# Minibinder design against a GST N-terminal domain-containing protein from Pseudomonadota

Target sequence: MSAQARIPVYLKRTCPYCLKLRIFLTEAGIADRFDFTVFSEGDDTHKALRARMEQAGQKPSFPAAELEPGRLATGSDDLISHFAREAGVDPSSLPLLNYYIQGVFPRHVEMHQELKKLKGA

Starting binder: SAEELEELLYAFQQAFLKFVLLFREKNKGKKGNKKQQEEEIEKVFREFFSSLSEEEKKAFEALMFQQ

Co-folded model of the target and the binder:
């Protein structure tokens, strides 16, 4: 018996937008509702997800969540808004999420972009 | 190197998520105004930071305390 179906969420390792979503889900107390798959740039999982999104006419983008079977929703802010509404949580009330967004995220994005340059992407 | 930067970013990510969980656990059921919440965050962070490995401390310094 499948007792509970967790929502699949696909995260690129070291991506600040993916961390933003994961911080939200964790601080909101709902992380256990999700099945996180963390992949590295260019690995087999990343390639398979890109192909899946392209076949569906989407530009590959992460984080992604399978909100309905076979359909990947993207956009970290859109996903946060969606799950916040379902959980009855106001994201602006989460101090650690907001600290990350305002105090850390800009630096994290800069370093993530530097990493992509070093990898030739 | 790319490998060093990637591991530093991943170490930060994992440590920050641990901090979020720790804060949730210590602050469970507590209500306070914004000032009290910020004071509690600082208190929990000090304890958390002292428990980090040198690699994790380096990652936090690079992203949060950079200068």
């Amino acid at each position: 018996m499948s007792a509970q179906a967790r929502i699949p969420v696909y995260l690129k390792r070291t991506c600040p937008y993916c961390l933003k979503l994961r911080i939200f889900l964790t601080e909101a107390g709902i992380a256990d509702r999700f099945d996180f798959t963390v992949f590295s740039e260019g690995d087999d999982t990343h390639k398979a997800l890109r192909a899946r999104m392209e076949q569906a006419g989407q530009k590959p983008s992460f984080p992604a969540a399978e909100l309905e079977p076979g359909r990947l929703a993207t956009g970290s802010d859109d996903l946060i808004s969606h799950f916040a509404r379902e959980a009855g949580v106001d994201p602006s009330s989460l101090p650690l999420l907001n600290y990350y967004i305002q105090g850390v995220f800009p630096r994290h994005v800069e370093m993530h972009q530097e990493l992509k340059k070093l990898k030739g992407a | 190197s790319a490998e060093e930067l990637e591991e530093l970013l991943y170490a930060f990510q994992q440590a920050f998520l641990k901090f979020v969980l720790l804060f949730r656990e210590k602050n469970k059921g507590k209500k306070g105004n914004k000032k009290q919440q910020e004071e509690e965050i600082e208190k929990v962070f000090r304890e958390f930071f002292s428990s980090l490995s040198e690699e994790e401390k380096k990652a936090f310094e690079a992203l949060m305390f950079q200068q």

Nothing was measured in the lab: both the structures and the effects of mutations were computed predictions.

## Helix 1 and its neighbours

Step 1 made F16M and F19Y in the starting binder, the first parent. F16 had rested against target I23, Y99 and Y100, and F19 against target L96. In the model, the pair appeared to weaken binding. Y19 kept its contact, but M16 reached only target I23, suggesting that the ring was needed to span both tyrosines.

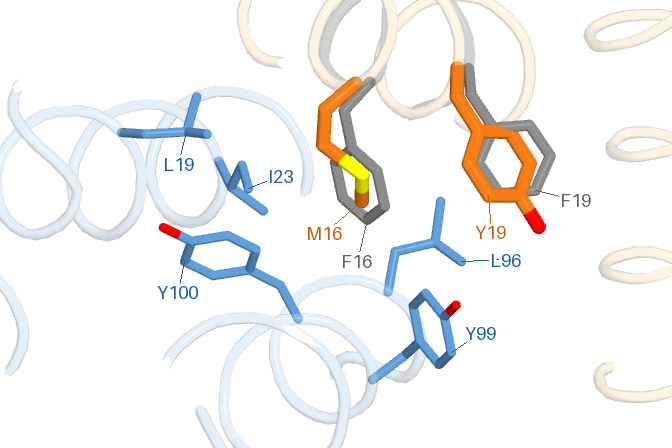
F16M and F19Y near target I23, L96, Y99 and Y100, with old side chains gray, new ones orange and target residues blue. Dashes in these pictures mark polar contacts in a single prediction; some don't hold up in repeat predictions, and the text doesn't count them.

Step 2 tried A2R, beside target L118, and L17Q, at a leucine touching target L19, R22 and I23. Relative to the parent, predicted binding deteriorated. R2 added target K119, while Q17 hydrogen-bonded to target T26 but left L19 and I23. The polar bond may not have repaid the lost hydrophobic contact.

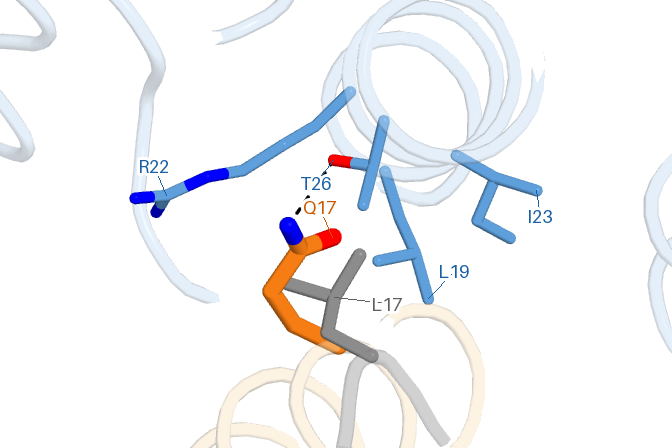
L17Q among target L19, R22, I23 and T26.

Step 3 combined F16V, I41V and L63R. F16 had reached the target's tyrosines, I41 its P95 and L96, and L63 its V104, H108 and M111. With these made, the binder was expected to bind far worse. V41 added target Y99, but V16 kept only target I23 and R63 only M111, probably leaving two hydrophobic patches poorly covered.

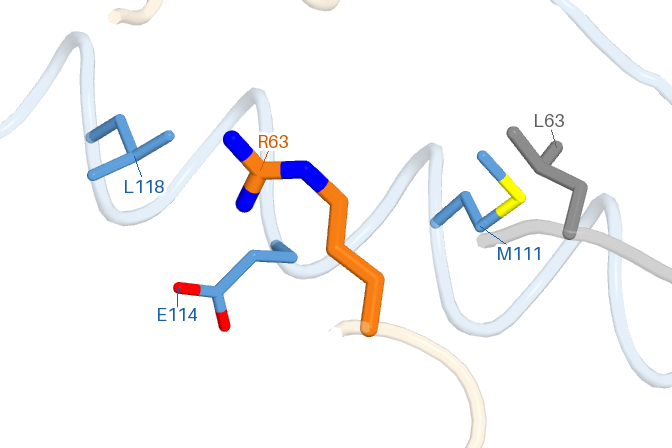
L63R near target M111, E114 and L118, with the old binder laid onto the new pose.

Step 4 swapped aromatics with Y10F and F23W, at residues lying against target R13 and L96, respectively. This binder was predicted to bind about as avidly as the parent, which was retained. Both new rings kept the same partners, so these sites seemed tolerant of such swaps.

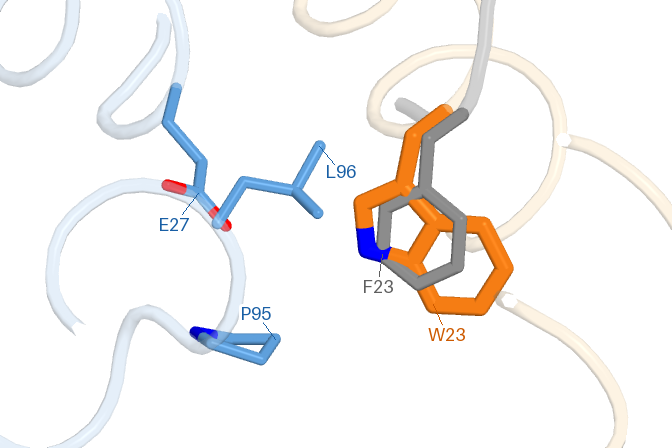
F23W beside target E27, P95 and L96.

## Around target H108 and M111

Step 5 introduced A2D, Y10M and L63Q. A2 had touched target L118, Y10 target R13, and L63 the target's V104, H108 and M111 patch. The target was predicted to find this a much looser partner. M10 added target T14, and Q63 hydrogen-bonded to target H108 but lost V104. An amide may have suited this largely nonpolar spot poorly.

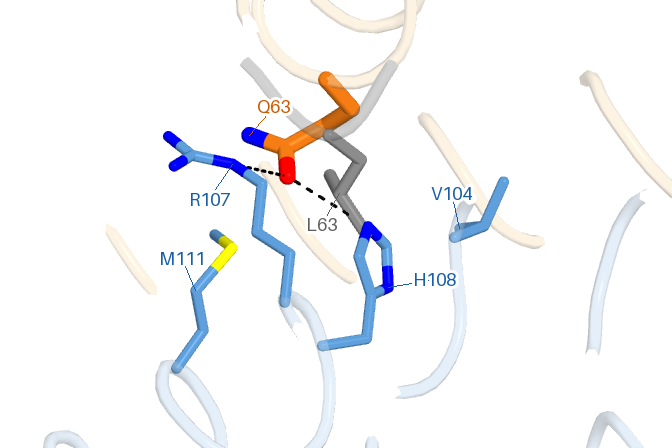
L63Q among target V104, R107, H108 and M111.

Step 6 joined A2R, L9F, F19M and A62N. A2 and F19 had met target L118 and L96, L9 had lain on target T14 and M111, and A62's backbone had hydrogen-bonded to target R107. The modelled binder appeared far worse at binding. F9 shifted from target T14 toward H108 and L115, M19 only grazed target L96, and N62 lost the hydrogen bond. Any of these could have contributed.

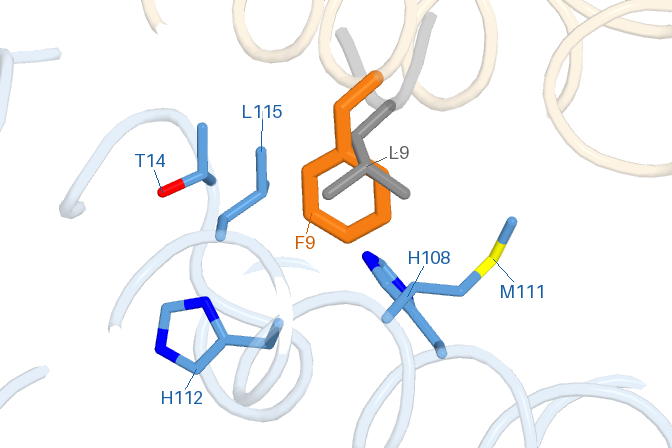
L9F among target T14, H108, M111 and L115.

Step 7 made L9Y, L17F, V20I and L63F. Binder L9 and L63 had shared target M111, L17 had covered target L19, R22 and I23, and V20 target T26, E27 and L96. Against the parent, computed binding deteriorated sharply. Y9 hydrogen-bonded to the target's T14 backbone but left M111, and F63 kept only M111. F17 and I20 lost no partners, pointing tentatively to the rings at 9 and 63.

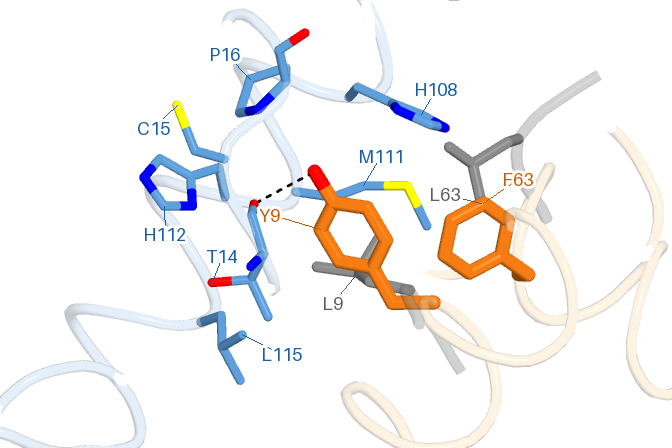
L9Y and L63F near target T14, H108 and M111.

Step 8 paired A62S and L63I, at the residues holding target R107 and the V104 patch. With both made, the binder was expected to bind worse. S62 scarcely reached target R107, and I63 retained only target M111. Isoleucine is about as hydrophobic as leucine, so shape may also have mattered.

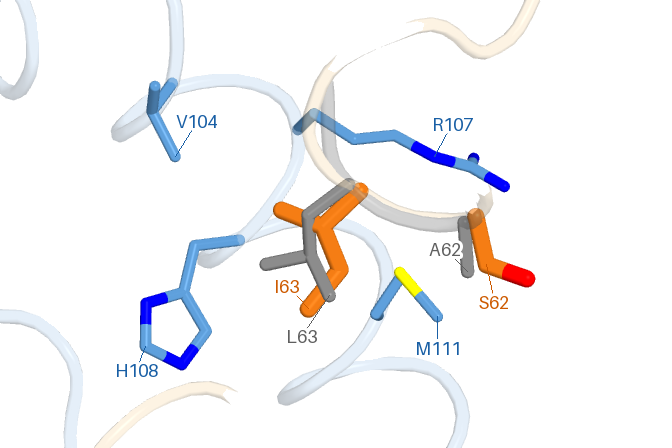
A62S and L63I beside target V104, R107, H108 and M111.

## Around target R13, L19 and Y99

Step 9 tested A2S, E6D and Q13I. A2 had touched target L118, E6 had formed salt bridges with target R13 and K119, and Q13 had leaned on target L19. This binder was predicted to bind more avidly and became the parent. S2 and the shorter D6 preserved those contacts, while I13 added target T14 and H108. That wider packing may have helped, though no mutation was isolated.

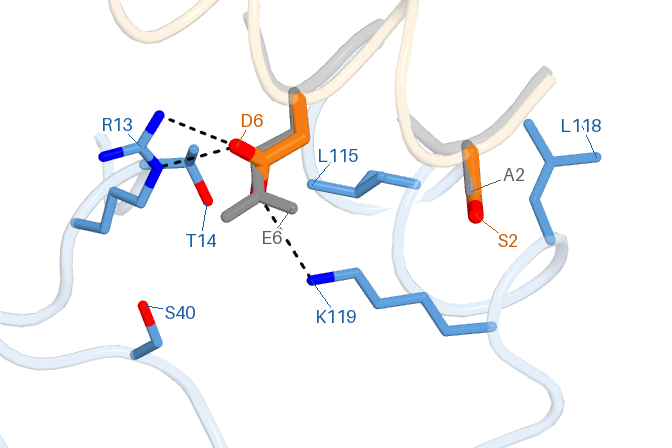
E6D and A2S near target R13, L115, L118 and K119.

Step 10 made D6Y, at the bridging aspartate, and I41W, over target P95 and L96. The target was expected to find this a looser partner. Y6 hydrogen-bonded to target R13 but formed neither salt bridge, and W41 lost target P95. Binder E7 also lost its bridge to target R13, making reduced charge pairing a plausible cause.

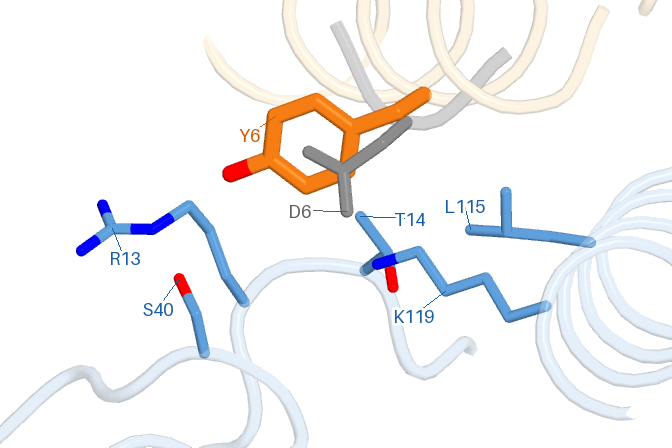
D6Y among target R13, T14, L115 and K119.

Step 11 combined L17I, against target L19, R22 and I23, with F45L, at a residue lacking steady target contact. In the model, binding appeared stronger, and both mutations were carried forward. I17 kept the same partners, L45 brushed target Y99, and binder I41 and L9 gained target Y99 and L115, respectively. The helices may have settled more snugly.

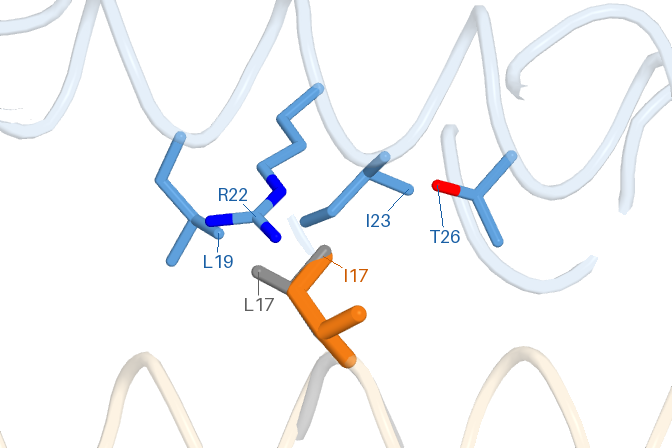
L17I among target L19, R22, I23 and T26.

Step 12 introduced L9S, I13M, F23Y and L63H. L9 and I13 had shared target T14, F23 had covered target P95 and L96, and L63 the V104 patch. Relative to the parent, predicted binding declined. S9 lost target M111 and L115, M13 turned toward target R13 and V38, Y23 lost target P95, and H63 lost target V104 and R107. Thinner hydrophobic packing was a likely cause.

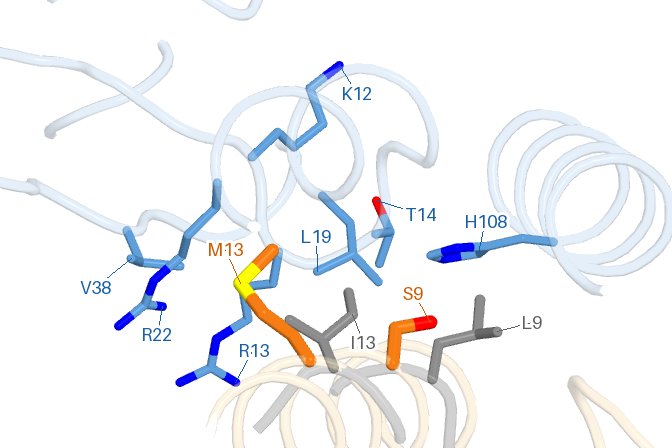
I13M and L9S near target R13, T14, L19, V38 and H108.

Step 13 made F12L, at a ring spanning target L19 and V104, and E42D, at a residue with no steady partner. With these made, the binder was expected to bind far worse. L12 touched only target H108, D42 stayed unengaged, and binder A62 lost its bond to target R107. The missing ring seemed the likelier cause.

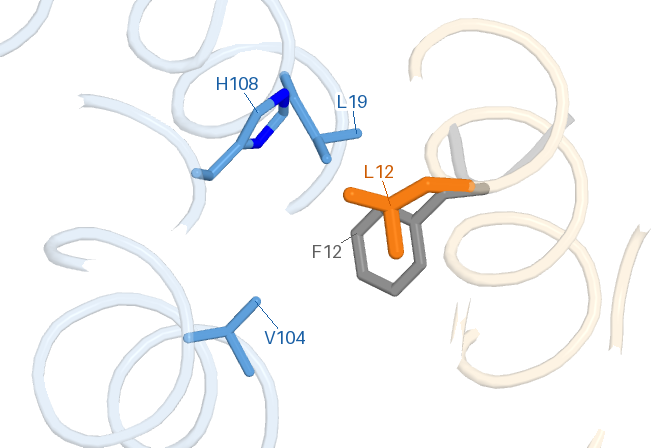
F12L among target L19, V104 and H108.

Step 14 restored starting residues through S2A, D6E, I13Q and L45F. S2 had touched target L118, D6 target R13 and K119, I13 target T14, L19 and H108, and L45, faintly, target Y99. This binder was predicted to bind far less avidly than the parent. E6 bridged only to target K119, Q13 lost target H108, and binder I41 left target Y99. Several small losses may have added up.

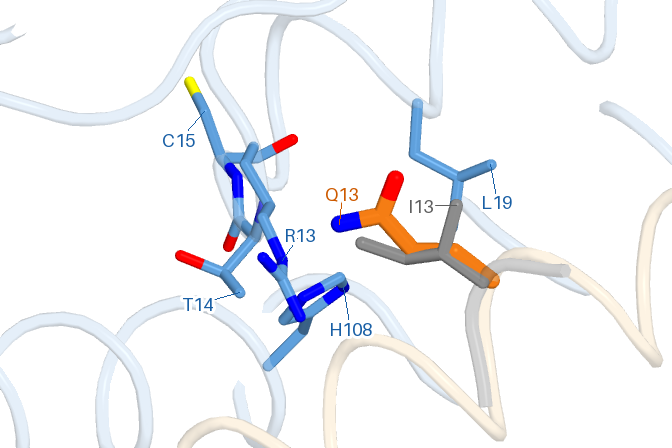
I13Q near target R13, T14, L19 and H108.

Step 15 tried E7A, L9F and E42D. E7 had paired with target R13, L9 had touched target T14, M111 and L115, and E42 had no steady partner. The target was predicted to find this a far looser partner. A7 lost the salt bridge, and D42 grazed target Y99. F9 added target H108 and H112, but binder D6 and L63 slipped off target L115 and V104, hinting at crowding.

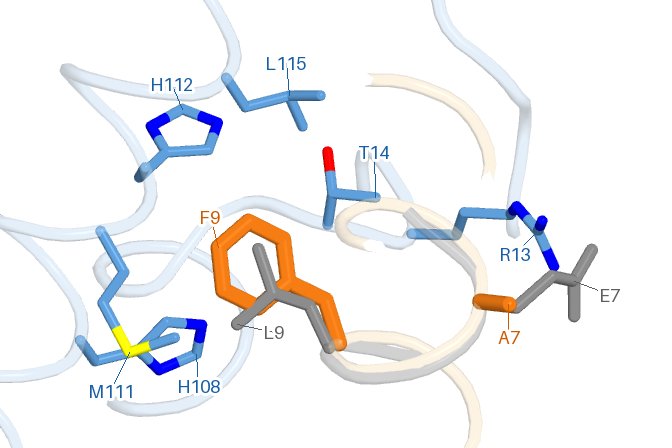
L9F and E7A near target R13, H108, M111 and H112.

Step 16 made S2A, D6E, I13Q and I17L. S2 had met target L118, D6 had held both salt bridges, and the two isoleucines had shared target L19. In the model, the binder appeared worse at binding. Q13 traded target T14 and H108 for a hydrogen bond to the target's R13 backbone, while the other three sites kept their partners. The contacts alone did not settle the cause.

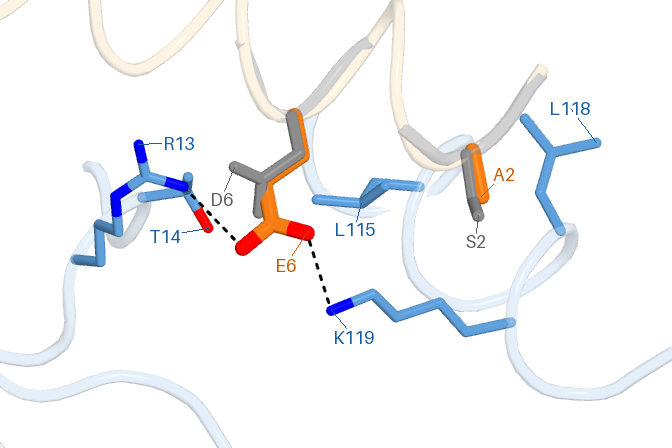
D6E and S2A near target R13, L115, L118 and K119.

## Around target R22 and V104

Step 17 combined I13Q, Q14E, E38A and M64I. I13 had touched target T14, L19 and H108, and M64 target Y99 and V104, while Q14 and E38 had no steady partners. Predicted binding improved, and this design became the parent. Q13 hydrogen-bonded to target R22 and the R13 backbone, and E14 formed a salt bridge with R22. I64 kept target V104, and A38 stayed unengaged. Joint engagement of R22 might explain why glutamine fared better here than in steps 14 and 16.

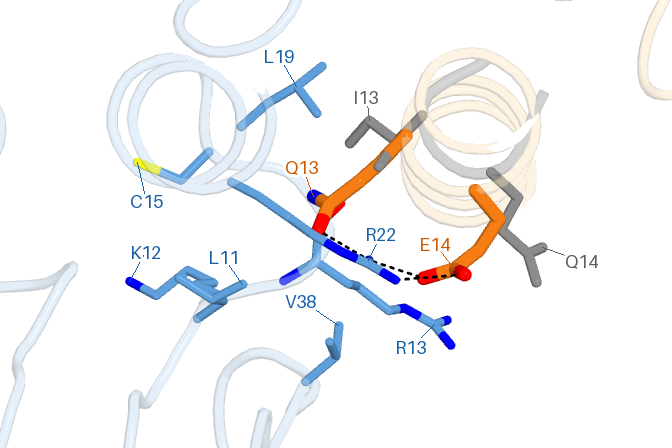
I13Q and Q14E near target R13, L19 and R22.

Step 18 made I41W and I64M. I41 had covered target P95, L96 and Y99, and I64 target V104. With both made, the binder was expected to bind far worse. W41 and binder Q37 lost target P95, M64 moved to target Y99, and binder Q13 lost its bond to target R22. As in step 10, tryptophan may have been too bulky.

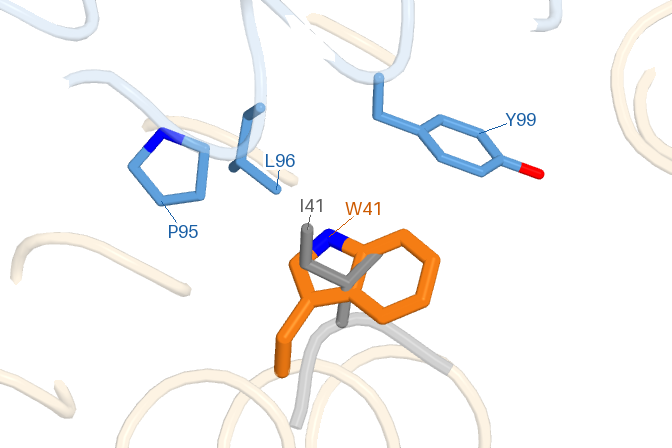
I41W beside target P95, L96 and Y99.

## The whole interface

The best design came from step 17 and was predicted to bind far better than the start, with a confidently modelled interface. It carried A2S, E6D, Q14E, L17I, E38A, F45L and M64I.

Final binder: SSEELDELLYAFQEAFIKFVLLFREKNKGKKGNKKQQAEEIEKVLREFFSSLSEEEKKAFEALIFQQ

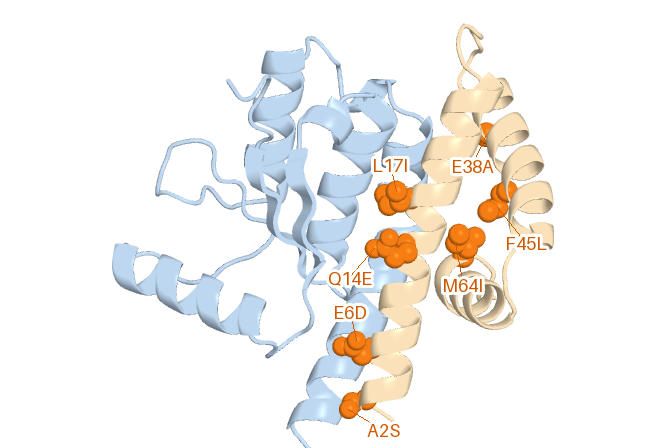
The final complex, with the target pale blue, the binder pale orange and side chains differing from the start as orange spheres.

Because mutations came in groups, preferences at single positions remained inferences. The predictions favored a closely fitted hydrophobic core: binder F12 on target L19 and V104, binder F16 on target I23, Y99 and Y100, and leucines at binder positions 9 and 63 around target M111. Isoleucine suited binder positions 17, 41 and 64, and binder A62 kept its backbone bond to target R107. Around this core, they favored acids facing the target's basic residues, with binder D6 between target R13 and K119, and binder E14, alongside Q13, at target R22. Binder positions 10 and 23 tolerated aromatic swaps.

The predictions disfavored designs that removed the binder's rings at 12 or 16, replaced its leucines at 9 or 63, lost the acid at 6, made 17 polar, or placed tryptophan at 41.